Engineer: The target is a DUF1311 domain-containing protein from Comamonadaceae.

Target sequence: MTSFAACASAASPPASISPYALREECSAFSQAGMHDCLAKKAASSQKELRQAEERATDTLSKWDEDGKYVSQSKSRLATSIKDFSKYRDTQCDFQASLSGGGAGNSREIGRLACVSELNYVRARQLLEAVNDLPLK

Starting nanobody, numbered sequentially: QVQLVESGGGLVQAGGTLKLSCAASGSISRFLSLAWYRQAPGKQRELVASIEFLGTTMYADSVKGRFTISKDNAENTLYLRMNSLKPEDTAVYYCKATDFLIHGGESYWGQGTQVTVSS

In silico complex, binder last:
């Protein structure tokens, strides 16, 4: 896949894209129902992220490579997992804050959609990163 | 550009069972989520069940315990098994596939299949 970071602006995808697919999926509910739907999506996304992290780690353990480099990659993955979690939480708090004075469910709905989307994208990214490693 | 075709709808008595199928024209394993929605007359379309990228399932509270979503990646087919059907389950049921935002975030919908539950 061509890196769209090569989009010379270094612009991430527009903010309107990141959280909106999952909000659309839940949009048929009242605002309380939308919150409940997105809370379930966020919980599901956390489970799938943990699954992806475990599978990536397991794949590294089976990587047909010198143990020194396997250990180094596992250490780098552990750091990356921690840093992603921090980034996700701060980014989604920032996005939620953009609801302004409308507060209440609008803020939390935005945060849950953001958390969900970032977790699913990260899960895919981790699995793609290790997918083609030659295994012992 | 995936085409989705639902089948398996029909008329059934309350308490009955139906199994819906959604056949895809291409691979379903790449999608962020696959879902069943329904729309009853005069109501907004609502999410019934979804199966997420790595297989985690989610259900609307109104159907939990009665409906089961599943998929078969080899057959590119999504299923909804509906048990203990109630008149309030009467609706047109739609299959939906949602792509990741980095692939444009497109959604693909089927044409729908009617489910009618008589009392």
């Amino acid at each position: 896949m061509t890196s769209f970071a090569a989009c010379a602006s270094a612009a991430s995808p527009p903010a309107s894209i990141s959280p909106y697919a999952l909000r659309e999926e839940c949009s048929a509910f009242s605002q309380a129902g939308m919150h409940d739907c997105l809370a379930k999506k966020a919980a599901s996304s956390q489970k799938e992220l943990r699954q992806a992290e475990e599978r990536a780690t397991d794949t590294l353990s089976k990587w047909d490579e010198d143990g020194k480099y396997v250990s180094q990659s596992k250490s780098r993955l552990a750091t990356s997992i921690k840093d992603f979690s921090k980034y996700r939480d701060t980014q989604c708090d920032f996005q939620a804050s953009l609801s302004g004075g409308g507060a209440g469910n609008s803020r939390e709905i935005g945060r849950l959609a953001c958390v969900s989307e970032l977790n699913y994208v990260r899960a895919r990214q981790l699995l793609e990163a290790v997918n083609d490693l030659p295994l012992k | 550009q995936v085409q989705l075709v639902e089948s398996g709808g029909g008329l059934v008595q309350a308490g009955g069972t139906l199994k819906l199928s959604c056949a895809a024209s291409g691979s379903i394993s790449r999608f962020l989520s696959l879902a069943w929605y329904r729309q009853a007359p005069g109501k907004q379309r609502e999410l019934v069940a979804s199966i997420e990228f790595l297989g985690t399932t989610m259900y609307a509270d109104s159907v939990k315990g009665r409906f089961t979503i599943s998929k078969d990646n080899a057959e590119n087919t999504l299923y909804l098994r509906m048990n203990s059907l109630k008149p309030e389950d009467t609706a047109v049921y739609y299959c939906k596939a949602t792509d990741f935002l980095i692939h444009g975030g497109e959604s693909y919908w089927g044409q729908g299949t009617q489910v009618t539950v008589s009392s």

Analyst: All structures and effects here come from computation, not experiment.

Engineer: Does S33I in the binder's CDR1 strengthen, weaken or preserve binding?

Analyst: Strengthens, by prediction. S33 hydrogen-bonds to target E25, whereas isoleucine rests against E25 and Y120, suggesting that nonpolar contact suits this spot. The pose also shifts: binder R30 and L32 reach target R124, while salt bridges to target K40 and K41 are lost. This design becomes the parent.

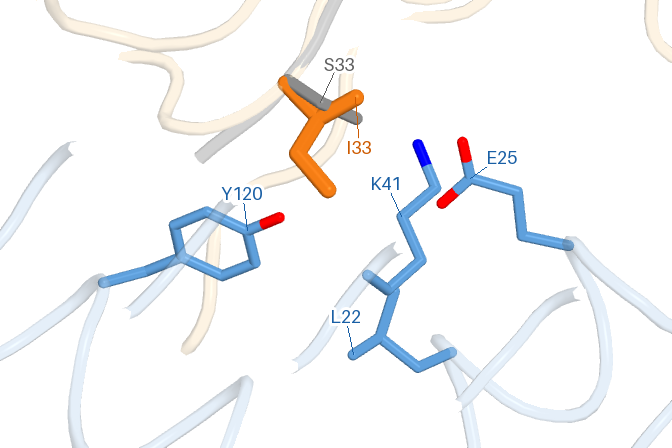
S33I near target E25 and Y120, with the old binder laid onto the new pose (old side chain gray, new orange, target blue). Each close-up shows one of several predicted models, with close polar atoms joined by dashes; only those that persist from model to model count as bonds in the text.

Engineer: Do R30E in CDR1 and F100Y in CDR3 compromise binding relative to the parent?

Analyst: Yes, severely, the prediction says. In the parent, R30's backbone bonds to target R124, and F100 sits among target A21, L22, E117 and Y120. The variant cannot be placed reliably, so whether the charge reversal or the added hydroxyl is responsible stays open. Both are dropped.

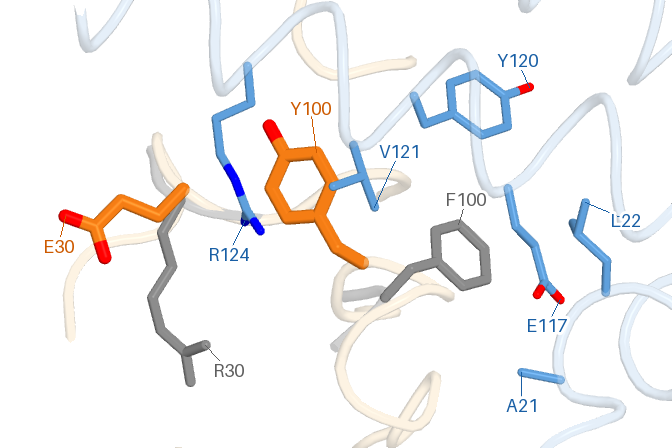
R30E and F100Y laid onto the parent's pose, near target L22, Y120 and R124.

Engineer: Should D99N in CDR3 go into affinity maturation?

Analyst: Optional; predicted binding is about the same. The salt bridge with target R124 becomes a hydrogen bond, so a neutral partner apparently suffices here. The parent keeps D99.

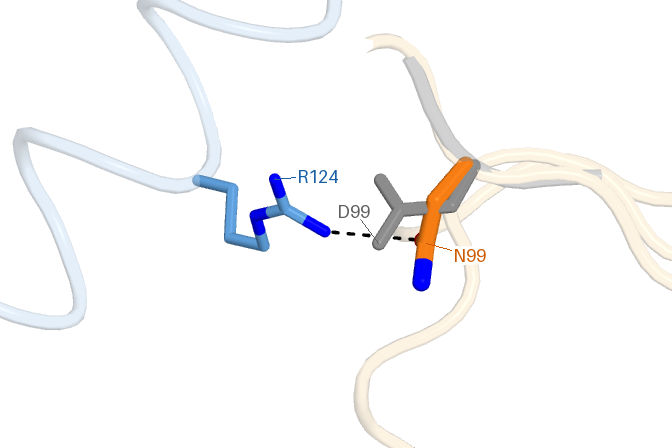
D99N beside target R124.

Engineer: Is E52A in CDR2 likely to hurt the interaction?

Analyst: No, it is expected to help. E52 hydrogen-bonds to target S44 and Y120, but lies close to the like charge of target E48. Alanine still touches E48 and Y120, and binder T56 gains contact with target S44, K47 and Q51. Relieving the repulsion probably outweighs the lost bonds. E52A joins the parent.

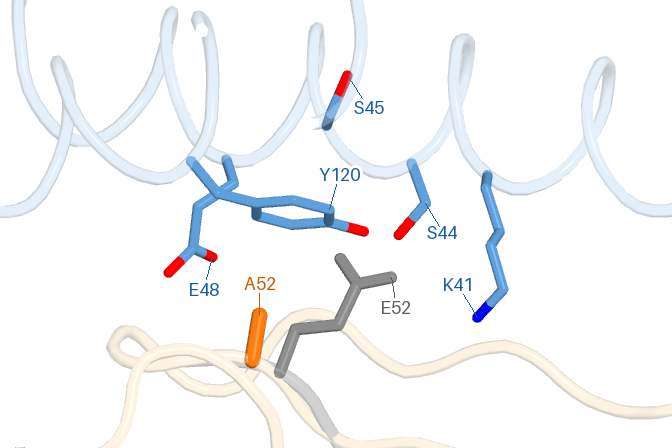
E52A among target S44, E48 and Y120.

Engineer: What is your estimate for L32P in CDR1 with G105S in CDR3?

Analyst: Much weaker binding, by this estimate. L32 lies against target Y120, V121 and R124, a patch that proline only grazes. S105 keeps the backbone pairing with target S18 and adds a hydrogen bond. Losing leucine's nonpolar contact is the likelier cause, though neither substitution is isolated. Neither is kept.

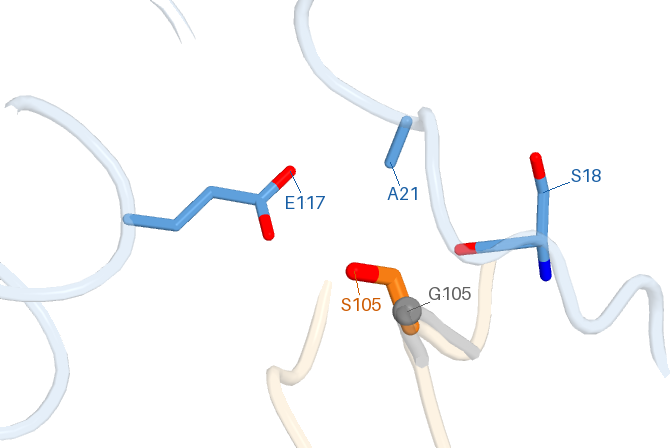
G105S beside target S18, A21 and E117.

Engineer: Does L54E in CDR2 compromise binding?

Analyst: Yes, the predicted loss is large. L54 leans on the target's E48, Q51, A52 and L127, with its backbone bonded to E48. The variant yields no trustworthy pose, but a carboxylate next to E48 would plausibly be repelled. The parent stands.

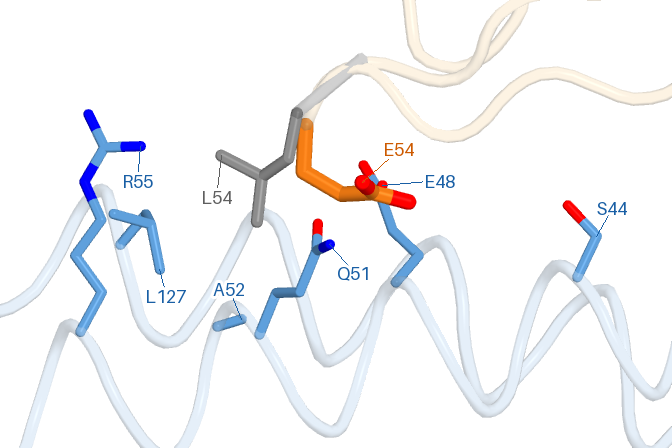
L54E laid onto the parent's pose, near target E48, Q51 and L127.

Engineer: Should T98L and L101T, both in CDR3, go forward?

Analyst: Yes; together they boost predicted binding. T98 hardly reaches target E25, while leucine meets target A21, a natural nonpolar partner. Position 101 has no consistent target contact either way. Binder Y37 gains a bond to target E25's backbone, and F100 leaves target Y120. The contacts point toward L98, but the credit belongs to the pair, and both enter the parent.

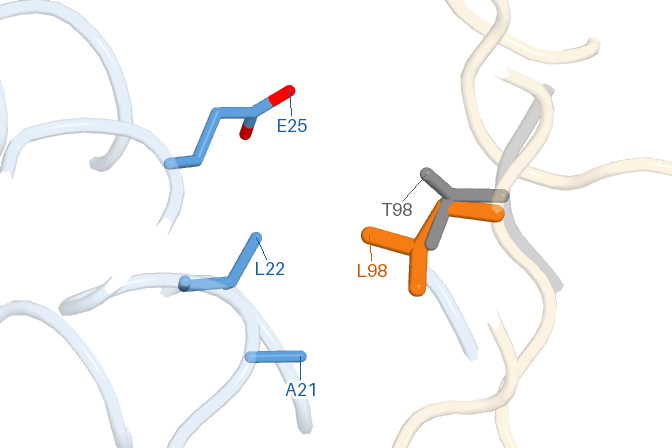
T98L near target A21, L22 and E25.

Engineer: Is A52S in the binder likely to hurt?

Analyst: Yes, it is expected to. Serine keeps alanine's contact with target Y120 and hydrogen-bonds to E48, but binder T56 loses its packing against E48. Given the glutamate result too, I infer that this site prefers a small nonpolar group. Alanine stays.

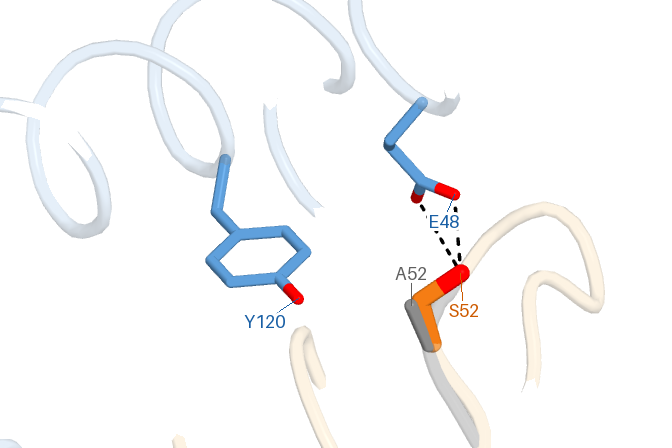
A52S beside target E48 and Y120.

Engineer: Does L54Q strengthen, weaken or preserve binding?

Analyst: Weakens, by this estimate. Glutamine keeps leucine's neighbors and adds hydrogen bonds to target E48, while the backbone bond from binder F53 to E48 gives way to one from G55. The new bonds may not repay the cost of taking a polar amide out of water. The parent is unchanged.

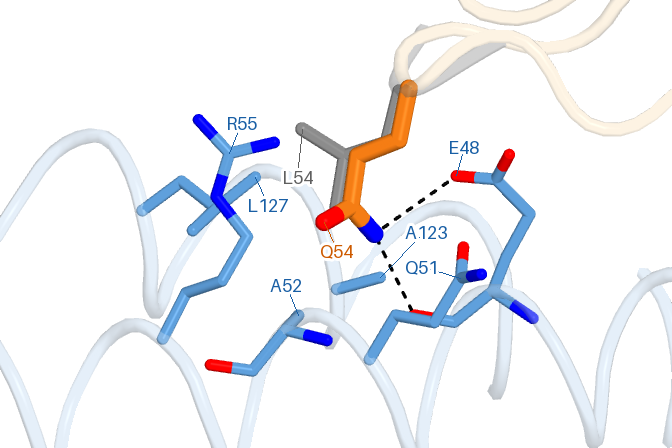
L54Q among target E48, Q51 and L127.

Engineer: Do M58D in CDR2 and D99Y in CDR3 compromise binding?

Analyst: Yes, as modelled. M58 lies along target K40 and K41; aspartate gives that up for a hydrogen bond to target S44, forming no salt bridge with either lysine. Y99 rests against target R124 instead of pairing with its charge. Either loss could matter, and both substitutions are dropped.

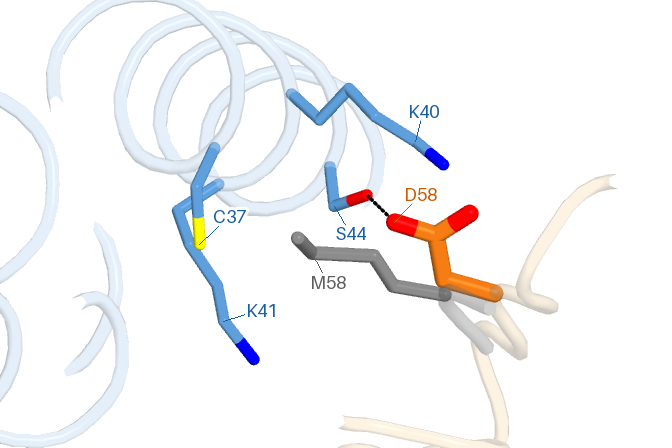
M58D near target K40, K41 and S44.

Engineer: Should L32I and L54Y go into maturation?

Analyst: No; they undermine predicted binding. I32 touches the same target residues as leucine. Y54 trades target Q51 for R55 and A123, and binder Y37 and S50 lose their hydrogen bonds to target E25 and K41. The bulky ring may disturb the fit, though I cannot clear the isoleucine.

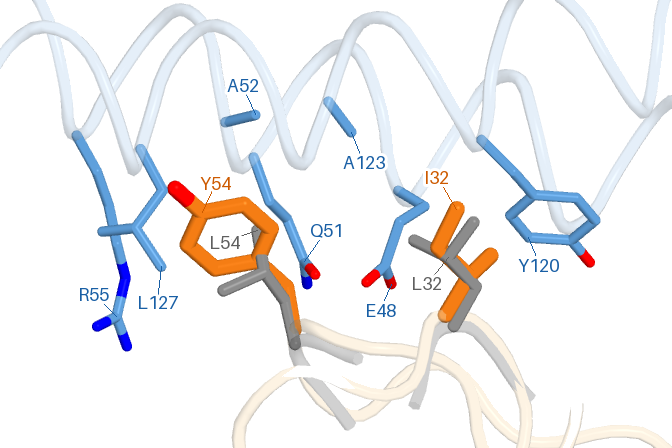
L32I and L54Y near target E48, R55, Y120 and L127.

Engineer: Is T56V in CDR2 likely to hurt?

Analyst: No, the predicted interaction stays about the same. Valine is shaped like threonine and retains contact with target S44, K47 and E48, bonding to E48 through its backbone instead of a hydroxyl. Shape seems to matter more than polarity here. The parent keeps T56.

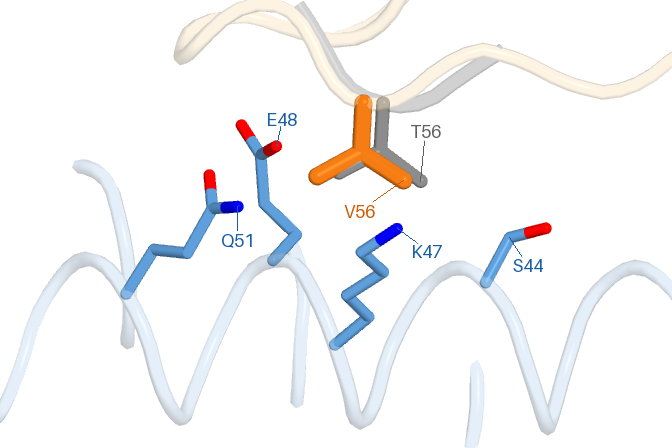
T56V beside target S44, K47 and E48.

Engineer: What is your estimate for L98F and Y108H in CDR3?

Analyst: Weaker binding, by this estimate. Position 98 still touches target A21, and 108 still touches target A15. Binder Q111 gains contact with target S12, while the Y37 and S50 hydrogen bonds disappear. The contacts do not show which substitution is responsible, and neither is kept.

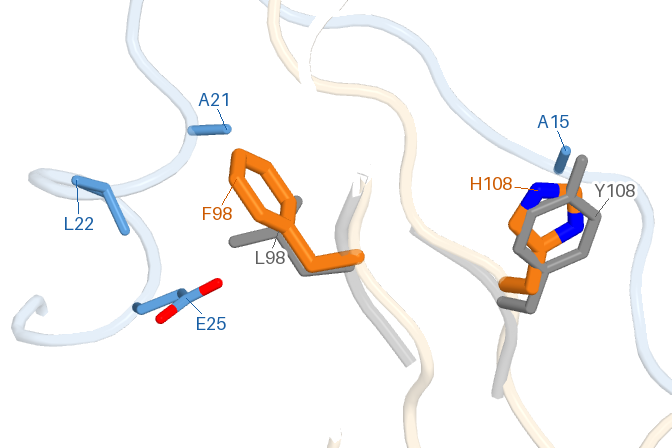
L98F and Y108H near target A15, A21 and E25.

Engineer: Do L54F and D99N together compromise binding?

Analyst: Yes, heavily, in the prediction. F54 retains leucine's contacts, and N99 again replaces the salt bridge to target R124 with a hydrogen bond. D99N alone was neutral in an earlier parent, which casts suspicion on the ring, although the contacts do not explain so large a drop. The parent stands.

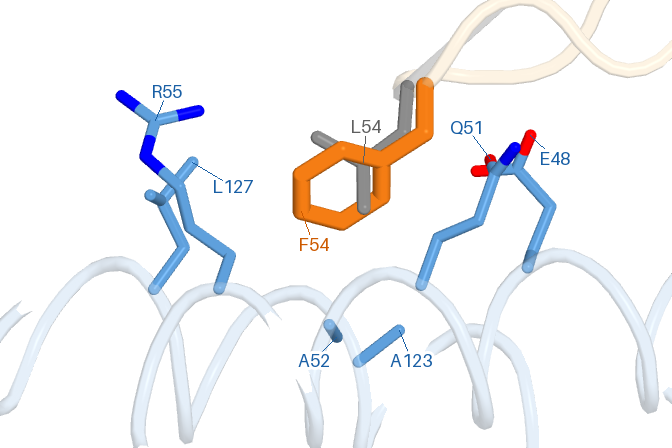
L54F among target E48, Q51 and L127.

Engineer: Should the binder's A52F and G55H, both in CDR2, go forward?

Analyst: No; predicted binding falls sharply. F52 adds target S44 to alanine's contacts with E48 and Y120. G55 only brushes E48, whereas H55 bonds to it through the backbone. Despite the added contact, these larger residues may crowd the loop against the target helix; their separate effects are unknown.

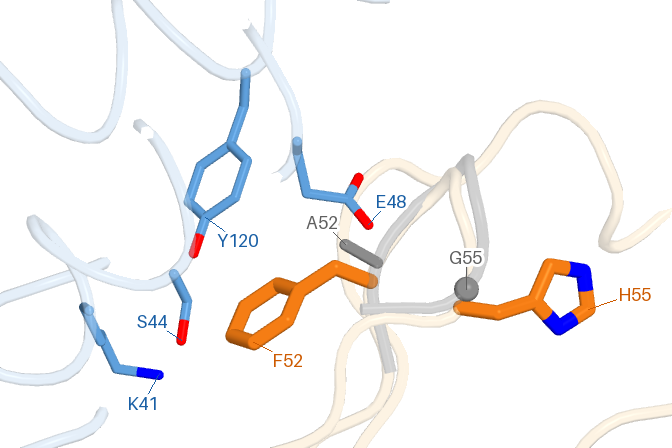
A52F and G55H near target S44, E48 and Y120.

Engineer: Are L54G and Y59F in CDR2 likely to hurt?

Analyst: No, they are expected to help. Glycine gives up leucine's packing, but its backbone bonds to target R55 as well as E48. Y59 scarcely meets target K40, and F59 has no lasting contact. The gain comes despite lost hydrogen bonds from binder Y37, S50 and F53. Glycine's flexibility may let the loop settle against the helix, though this step does not separate it from Y59F. Both are kept.

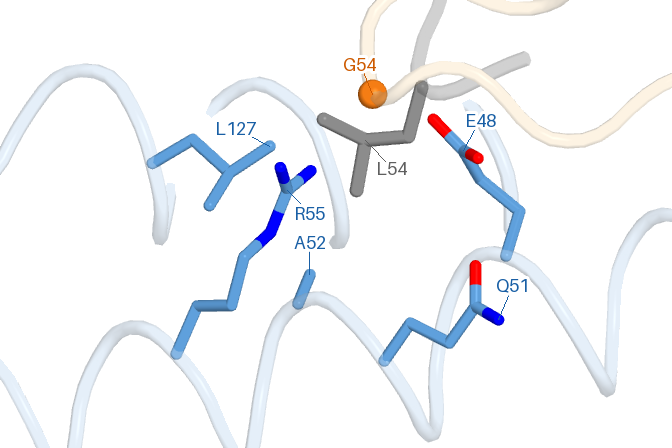
L54G near target E48, R55 and L127.

Engineer: Which design is best overall?

Analyst: That one, carrying S33I, E52A, L54G, Y59F, T98L and L101T. Its interface is confidently modelled, and its predicted binding is far better than the starting design's.

Final sequence: QVQLVESGGGLVQAGGTLKLSCAASGSISRFLILAWYRQAPGKQRELVASIAFGGTTMFADSVKGRFTISKDNAENTLYLRMNSLKPEDTAVYYCKALDFTIHGGESYWGQGTQVTVSS

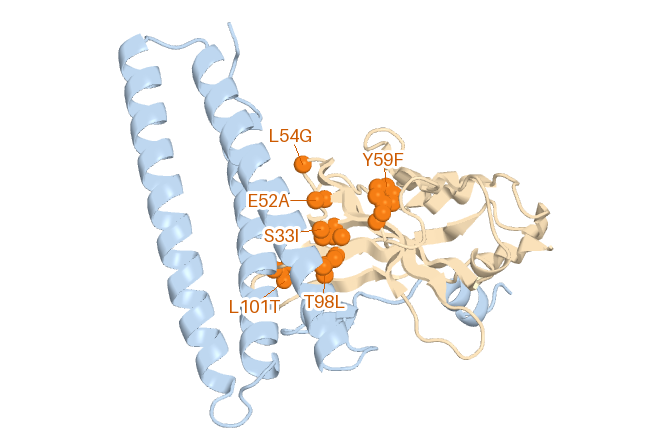
The final complex, with the target pale blue, the binder pale orange and side chains that differ from the start as orange spheres.

Engineer: What does this target want from a binder?

Analyst: The predictions favor nonpolar side chains over target A21, L22, Y120 and V121, supplied by binder L32, I33 and F100, with leucine at 98 supported as part of a pair. Target R124 takes a backbone bond from binder R30 and either aspartate or asparagine at 99.

Around target E48, they favor a compact CDR2: alanine at 52, glycine at 54 (alongside F59), and threonine or valine at 56. At the edges, binder M58 and D61 meet target K40, K96 pairs with target E25, and the CDR3 backbone pairs with target S16 and S18.

They disfavor acidic residues near E48, serine at 52 and glutamine at 54. Rings at 52 or 54 and proline at 32 also look worth avoiding, though each appears only in combination. An extra hydrogen bond alone is a poor guide to better predicted binding.